# Fitting a minibinder to very short patch repair endonuclease

This site on bacterial very short patch repair endonuclease poses a mixed chemical problem. Aromatic rings, which shed water readily, lie beside charged groups, which need water or a polar partner. A 74-residue helical minibinder has to accommodate both. All structures and outcomes here are computed, not measured.

Target sequence: MADKLSREQRSALMGRVRQRDTAPELALRSALHRRGLRFRKNVKGLPGSPDIVFTRIKVAVFVDGNFWHGYDFDAWKDRLQPFWRAKIERNIERDRQNGTDLEELGWQVVRIWEKDIKKRLDEVAEEVAAVVELRRGR

Starting binder: GIKLLEFPEWTVQPIEYGNLIAQLKEAMKTDGERARALEREIARLEKEVLERSDPDLKRTMLHIMEESREQLRQ

Modelled complex:
């Protein structure tokens, strides 16, 4: 009993490691705010739970971690044991399906790699702003 | 060029950790001595993760550590 509760407590504490409002997400949101854009964050009612949502114009933005969403996966997938490779492959397919589902509901989907936010934040923010502008003019 | 021999920094520890966990899961079935050795190596790597200063890599590693605990419970 004590060991089981400790294990569950450790698991709950590790689950509190931020998988939301990460540094890249905060940086991108700040850059978009500085450009005068207004959005909702961490919306739950849409396929895939996009990180940033422009509700009126239906733009959904995902901020993808490089490892779990498989950035350049063909280049490194063979280094993984099959279980982990399959898990990343499943994530990639789920991302694709969520994108298709959103598009069928009339949403434009924008996926951004965390690596790109770190390397060229202002350029990424301008790319998002350009998508928003085009959707507003529709 | 020279970069063809390097993998991106953010792949190195997650792949190593995941592969050790997969090896541990298999060793637990048939080879207890190897399983204990793998557990020690995994614990060493987990300690190194706590010492990382790169918050994005650390976040990735902590996530795979949690997924691995779920995997090993099965």
């Amino acid at each position: 009993m004590a060991d089981k509760l400790s294990r569950e407590q450790r698991s709950a504490l590790m689950g509190r490691v931020r998988q939301r409002d990460t540094a890249p997400e905060l940086a991108l949101r700040s850059a978009l705010h500085r450009r005068g854009l207004r959005f909702r964050k961490n919306v739950k009612g849409l396929p895939g739970s996009p990180d940033i949502v422009f509700t009126r114009i239906k733009v959904a933005v995902f901020v993808d971690g490089n490892f779990w969403h498989g950035y350049d996966f063909d280049a490194w997938k063979d280094r993984l044991q099959p279980f982990w490779r399959a898990k990343i492959e499943r994530n990639i397919e789920r991302d694709r399906q969520n994108g298709t589902d959103l598009e069928e509901l009339g949403w434009q989907v924008v996926r951004i790699w965390e690596k790109d936010i770190k390397k060229r934040l202002d350029e990424v923010a301008e790319e998002v702003a350009a998508v928003v502008e085009l959707r507003r003019g529709r | 060029g020279i970069k063809l021999l390097e993998f991106p920094e953010w792949t190195v520890q997650p792949i190593e950790y995941g592969n050790l966990i997969a090896q541990l899961k298999e060793a637990m079935k048939t080879d207890g001595e190897r399983a204990r050795a793998l557990e020690r190596e995994i614990a060493r790597l987990e300690k190194e993760v706590l010492e990382r200063s790169d918050p994005d890599l650390k976040r990735t590693m902590l996530h795979i550590m949690e997924e691995s605990r779920e995997q090993l419970r099965q």

Each trial applies replacements to the best design so far and is judged against it.

## The aromatic patch and its charged rim

Trial 1. Is P14->L/A22->N/E66->H/E70->H predicted to raise affinity?

Result: No, predicted affinity falls sharply. Binder P14 starts against target F67 and binder A22 against target Q81, while the two glutamates contribute little contact. The variant has no reliable pose, so no single replacement can be blamed.

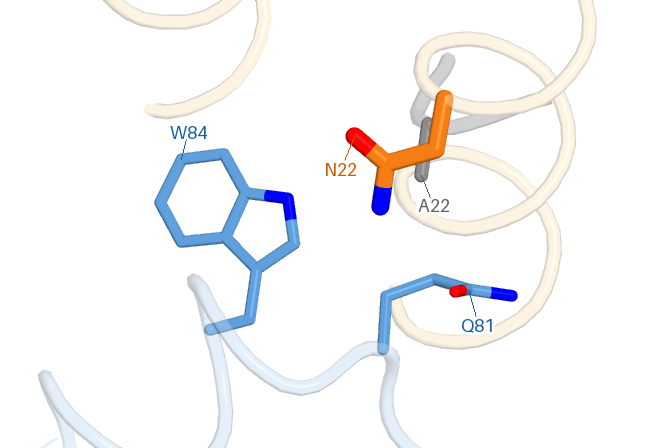
Binder A22->N near target Q81 and W84, with the old side chain gray, the new one orange and target residues blue. Only one of the repeated predictions is pictured each time, with dashes for its possible hydrogen bonds; the description keeps to bonds found in a majority of the models.

Trial 2. If the binder acquires F7->E/T11->I/P14->A/R59->E, which way does predicted binding move?

Result: Steeply downward, with no dependable pose. The replacements alter contacts with target F67, W76 and R79. They also turn binder R59, which forms a salt bridge with target E114, into an acid, so repulsion may contribute.

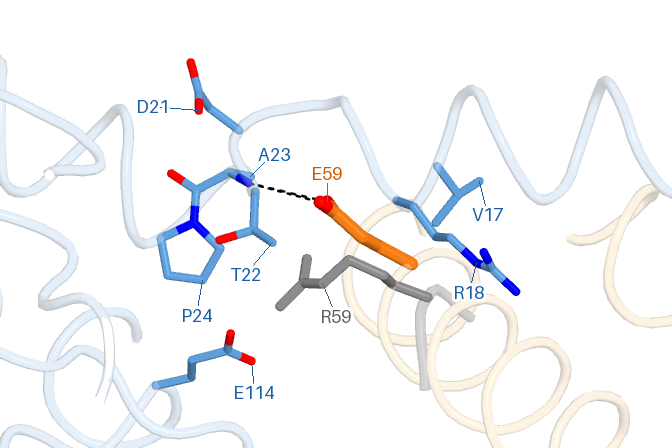
Binder R59->E near target V17, T22 and E114.

Trial 3. Is modelled binding worse or better with F7->L?

Result: Worse. In the binder's opening loop, phenylalanine rests on target R79, and leucine reaches both R79 and W76. These contacts do not explain the decline.

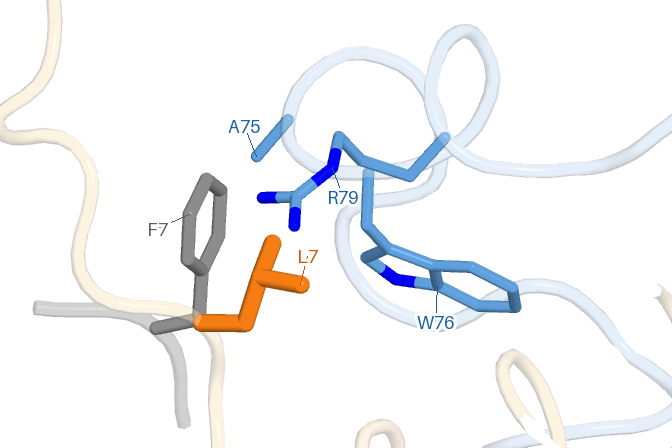
Binder F7->L beside target A75, W76 and R79.

Trial 4. Is I15->V/N19->Y/D56->E expected to harm binding?

Result: Yes, severely, and the pose becomes uncertain. Valine shortens a side chain lying on target W76, R79 and L80. Tyrosine removes an amide that hydrogen-bonds to the target backbone, and glutamate lengthens an acid paired with target K118. Any could matter.

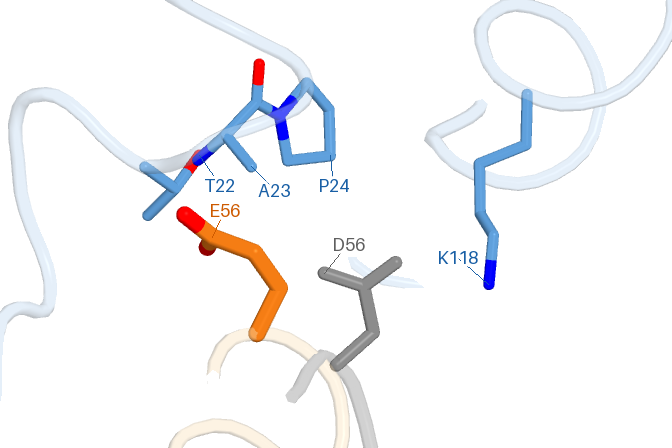
Binder D56->E, overlaid on the earlier pose, near target P24 and K118.

Trial 5. With V12->Y/N19->D/D56->W/I64->V, would the modelled binder hold on more firmly?

Result: No, far less firmly, and no convincing pose emerges. Binder V12 has no steady target contact. The other replacements remove the side-chain hydrogen-bond donor at 19, the acid facing target K118, and some bulk against target F67, W68 and W84.

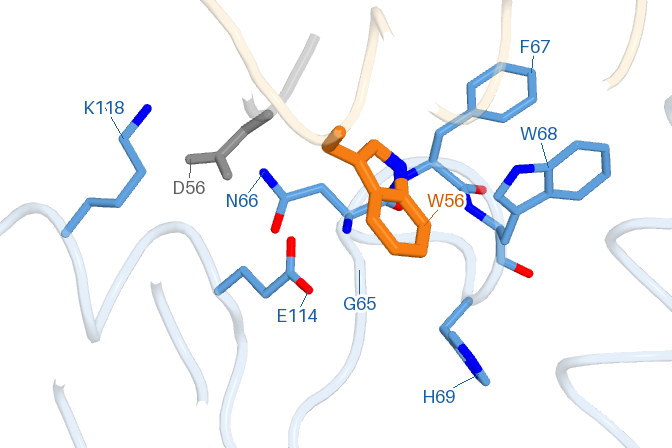
Binder D56->W, overlaid on the earlier pose, near target N66, F67, E114 and K118.

## The surface around target W84

Trial 6. How does predicted binding shift with G18->L?

Result: It strengthens. Glycine, in the binder's first helix, offers only a backbone hydrogen bond to target W84. Leucine keeps that bond and nestles against target F67, W68, L80 and W84, probably burying hydrophobic surface that glycine leaves uncovered. This becomes the best design so far.

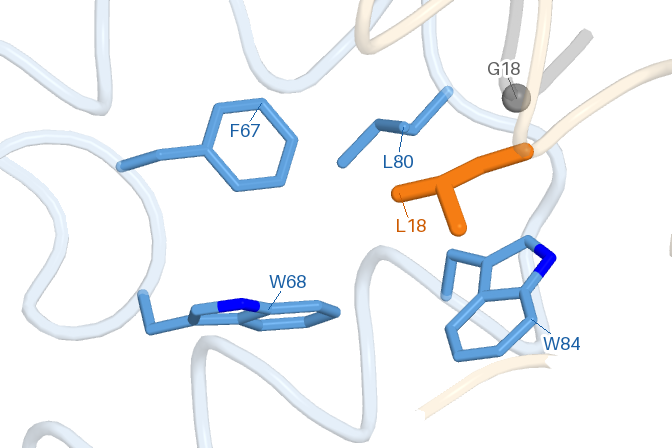
Binder G18->L among target F67, W68, L80 and W84.

Trial 7. Is L18->S predicted to improve affinity?

Result: No, predicted affinity drops greatly. Serine retains the backbone bond and touches target W84, but loses F67, W68 and L80. It seems too small and polar for this hollow.

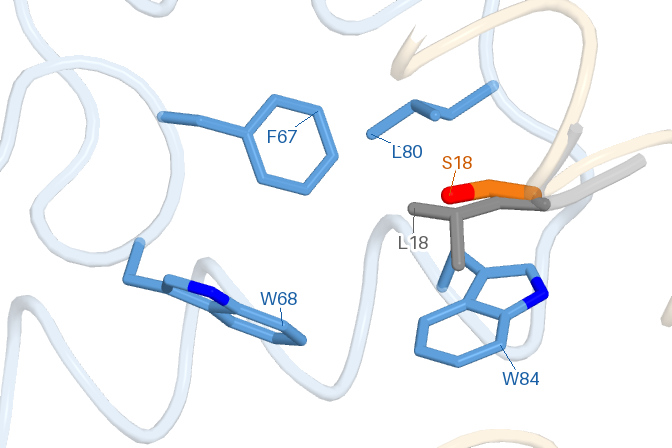
Binder L18->S among target F67, W68, L80 and W84.

Trial 8. If the binder takes on L18->E/N19->S/E67->I, where does modelled binding go?

Result: Far downward, without a trustworthy pose. Putting a charge among the target's rings at binder position 18 is a plausible cause. However, the replacements also disturb binder N19's backbone partners and E67's contact with target W68.

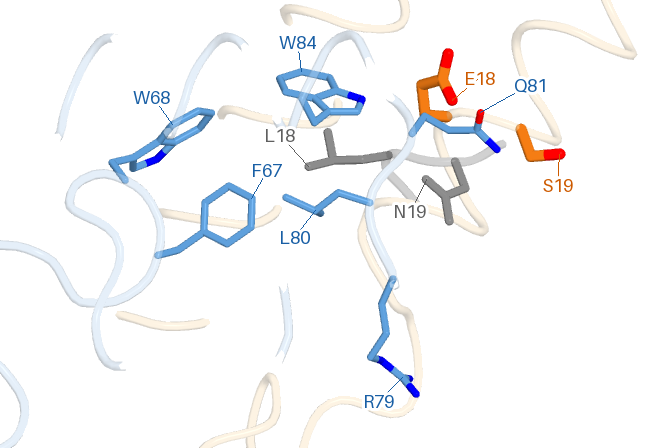
Binder L18->E/N19->S near target F67, W68, Q81 and W84.

Trial 9. Is predicted binding worse or better with G1->S/K3->P/H63->G/E67->I?

Result: Better. Binder positions 1 and 3 make no steady contact, and 63 only grazes the target before and after. At 67, in the third helix, glutamate meets just target W68, whereas isoleucine also reaches F83, W84 and K87. A nonpolar group plausibly suits those rings, though its effect is not isolated. The pose shifts, with binder L18 leaving target F67 and hydrogen-bonding to Q81 through its backbone. All four replacements carry forward.

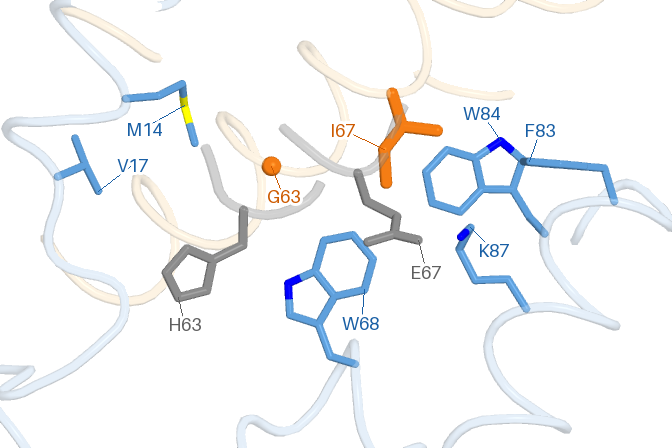
Binder H63->G/E67->I near target M14, W68, F83, W84 and K87.

## The binder's opening loop and first two helices

Trial 10. Is T11->A predicted to be deleterious?

Result: Yes, predicted binding weakens. Both side chains touch target W76. With alanine, some packing appears elsewhere, but the binder loses two hydrogen bonds to target Q81 and the salt bridge from its D54 to target K118. The cost may therefore be indirect.

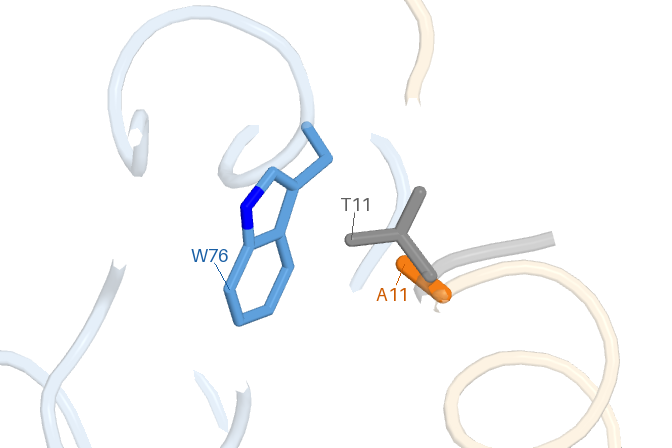
Binder T11->A beside target W76.

Trial 11. Would F7->D/I42->F/E46->Y/Q71->L give a firmer modelled grip?

Result: No, a much looser one, with no reliable pose. Binder F7 covers target A75, W76 and R79, and binder Q71 meets target F83, so both contacts are at stake. Binder I42 and E46, in the second helix, have no steady target contact to lose.

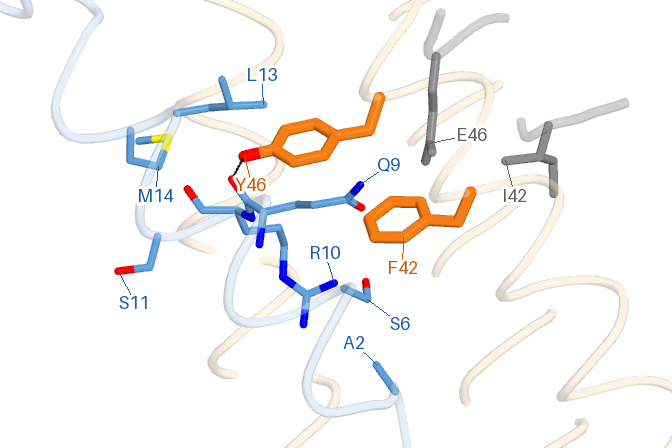
Binder I42->F/E46->Y near target Q9, R10, L13 and M14.

Trial 12. How is binding expected to shift with P14->I/A43->V/E46->Y?

Result: It likely weakens. Isoleucine keeps proline's contact with target F67. In a shifted pose, binder V43 and Y46 newly reach target Q9 and A12, while contacts with target L13 and P24 disappear. New contacts alone do not guarantee a predicted gain.

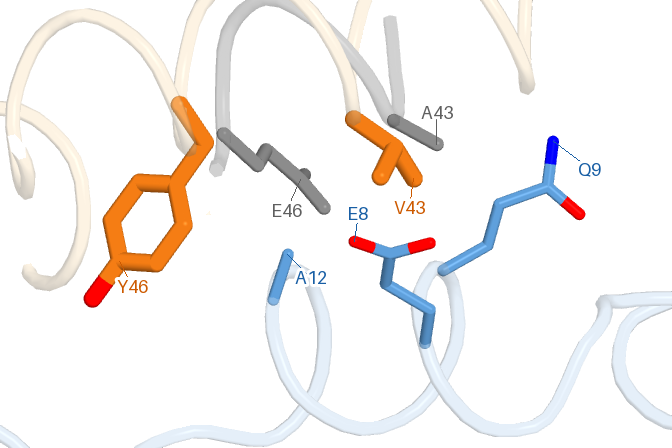
Binder A43->V/E46->Y near target E8, Q9 and A12, with the old binder overlaid on the new pose.

Trial 13. Does L18->G raise computed affinity?

Result: No, it lowers it greatly. Glycine makes a backbone hydrogen bond to target W84 but gives up leucine's packing on that ring and its backbone bond to Q81. As with serine, missing hydrophobic bulk is the likely cause.

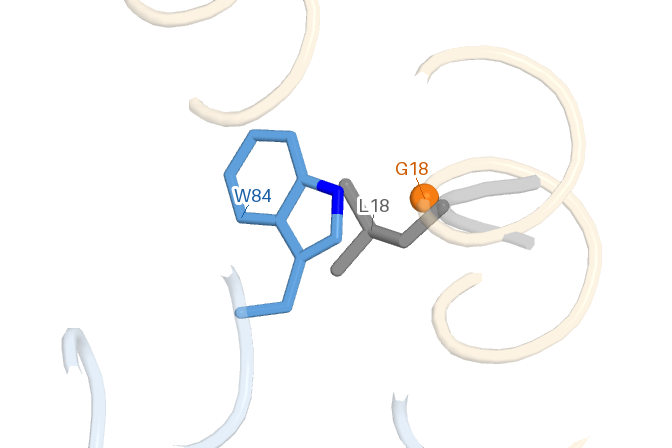
Binder L18->G beside target W84, with the old binder overlaid on the new pose.

Trial 14. If the binder acquires F7->L/T11->A/V12->R, which way does predicted binding move?

Result: Upward. Binder L7 keeps only target W76 of phenylalanine's three partners, A11 lets go of W76, and position 12 still makes no steady contact. Binder I2 gains a backbone hydrogen bond to target R79. The first two replacements each lower predicted binding alone, so context appears to matter, but the contacts do not settle why. All three are kept.

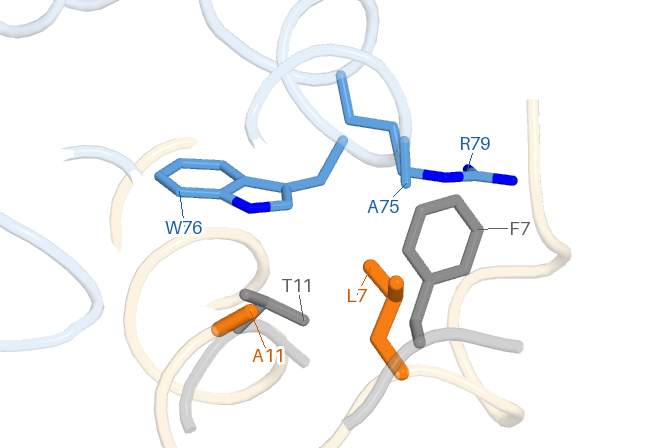
Binder F7->L/T11->A near target A75, W76 and R79.

## The third helix and its neighbours

Trial 15. Is modelled binding worse or better with L18->K/K58->F/I67->S?

Result: Much worse, and the pose is unresolved. Binder L18 and I67 both lie on target W84, and making one charged and the other small and polar probably undermines that patch. Binder K58 has no steady contact, though its replacement could also contribute.

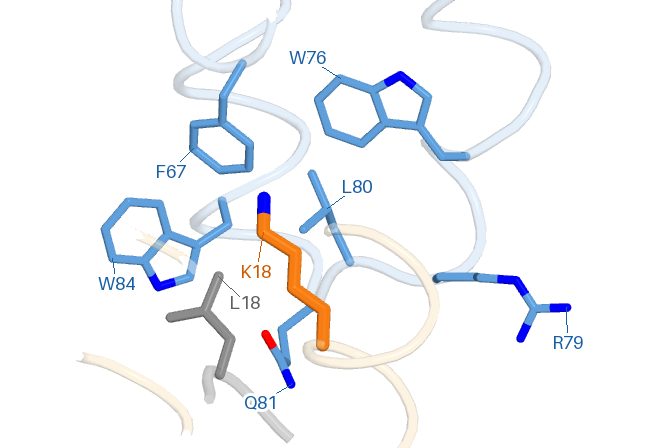
Binder L18->K, overlaid on the earlier pose, near target F67, L80, Q81 and W84.

Trial 16. Is R59->Q expected to hurt binding?

Result: Yes, predicted binding declines. Arginine lies along target V17, Q19 and T22 and forms a salt bridge with E114. The shorter, neutral glutamine holds none of these, and the pose shifts. Both reach and positive charge seem useful here.

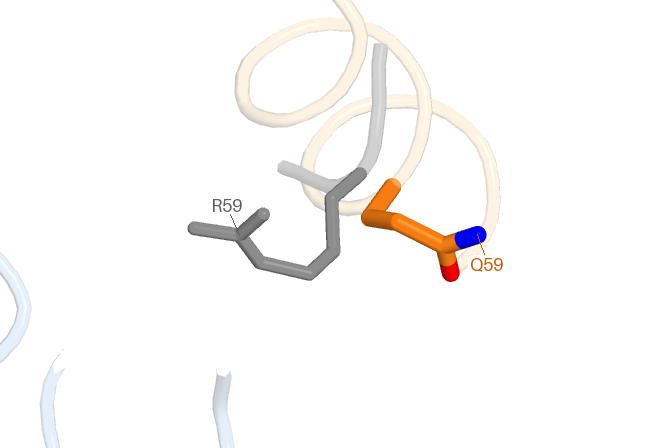
Binder R59->Q, with the old binder overlaid on the new pose and no target residue close enough to draw.

Trial 17. With L7->Q/P14->V/I15->F, would the modelled hold be firmer?

Result: No, less firm. Glutamine trades packing on target W76 for a hydrogen bond and packing with R79. Valine stays on target F67, and phenylalanine adds target L80 to isoleucine's partners. The hydrogen bonds from binder I2 and N19 vanish, perhaps outweighing those additions.

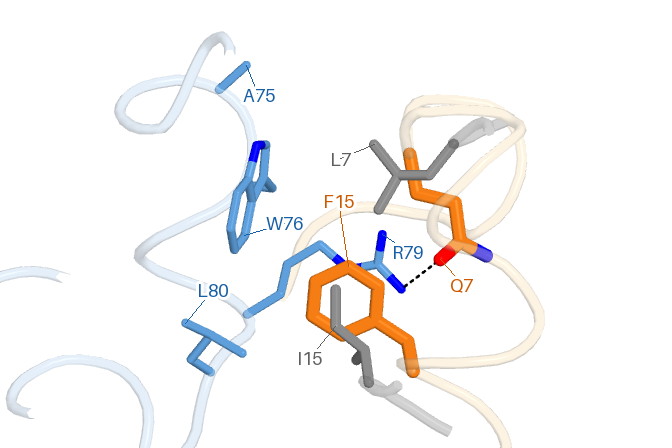
Binder L7->Q/I15->F near target A75, W76, R79 and L80.

Trial 18. How does computed binding shift with S68->W?

Result: It weakens greatly. Serine just brushes target W84, and the new tryptophan finds no steady target partner. Binder I67 loses target F83, and binder L18 loses its bond to target Q81, suggesting that the bulky ring unsettles its neighbours.

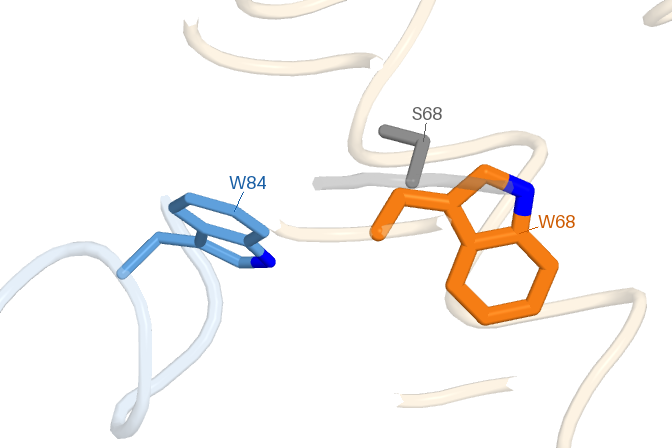
Binder S68->W beside target W84.

Trial 19. Is N19->H/L50->I/D56->E/I64->F predicted to increase affinity?

Result: No, predicted affinity falls steeply. Histidine loses asparagine's hydrogen bond to target Q81. Binder E56 gives up the salt bridge with target K118 for hydrogen bonds to N66 and F67, and remains near the like-charged E114. Binder F64 meets the same three rings as isoleucine, and position 50 stays out of steady contact. The lost polar pairings are plausible causes, but neither is isolated.

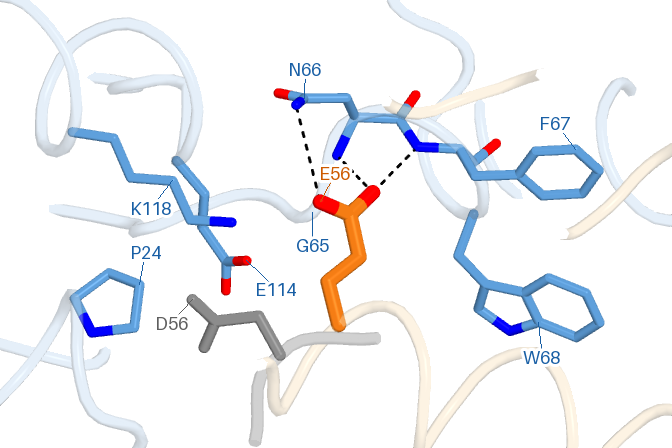
Binder D56->E near target N66, F67, E114 and K118.

## What this target wants

The best design overall comes from trial 14 and carries G1->S/K3->P/F7->L/T11->A/V12->R/G18->L/H63->G/E67->I. Its modelled interface is confident, and its predicted binding is far better than at the start.

Final binder: SIPLLELPEWARQPIEYLNLIAQLKEAMKTDGERARALEREIARLEKEVLERSDPDLKRTMLGIMEISREQLRQ

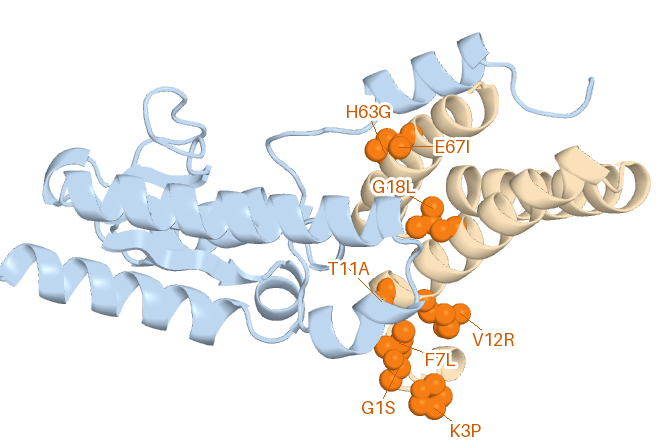
The final complex, with the target pale blue, the binder pale orange and side chains that differ from the start as orange spheres.

The predictions favor hydrophobic cover for the target's aromatic patch. The clearest case is leucine at binder position 18, against target W84. Binder I64 and I67 extend that cover over target F67, W68 and F83, although neither is tested alone. Binder W10, never varied, lies on target F67, Y71 and W76, flanked by P14 and I15.

At the rim, the predictions favor a long, positive side chain at binder position 59, paired with target E114. They also support keeping binder N19 for target Q81 and binder D56 for target K118, though that evidence comes only from combined replacements.

They argue against small side chains at binder position 18, probably charged ones too, and against tryptophan at binder position 68. Positions 7 and 11 are best judged together with their neighbours, and extra contacts are a doubtful bargain when they displace established hydrogen bonds or salt bridges.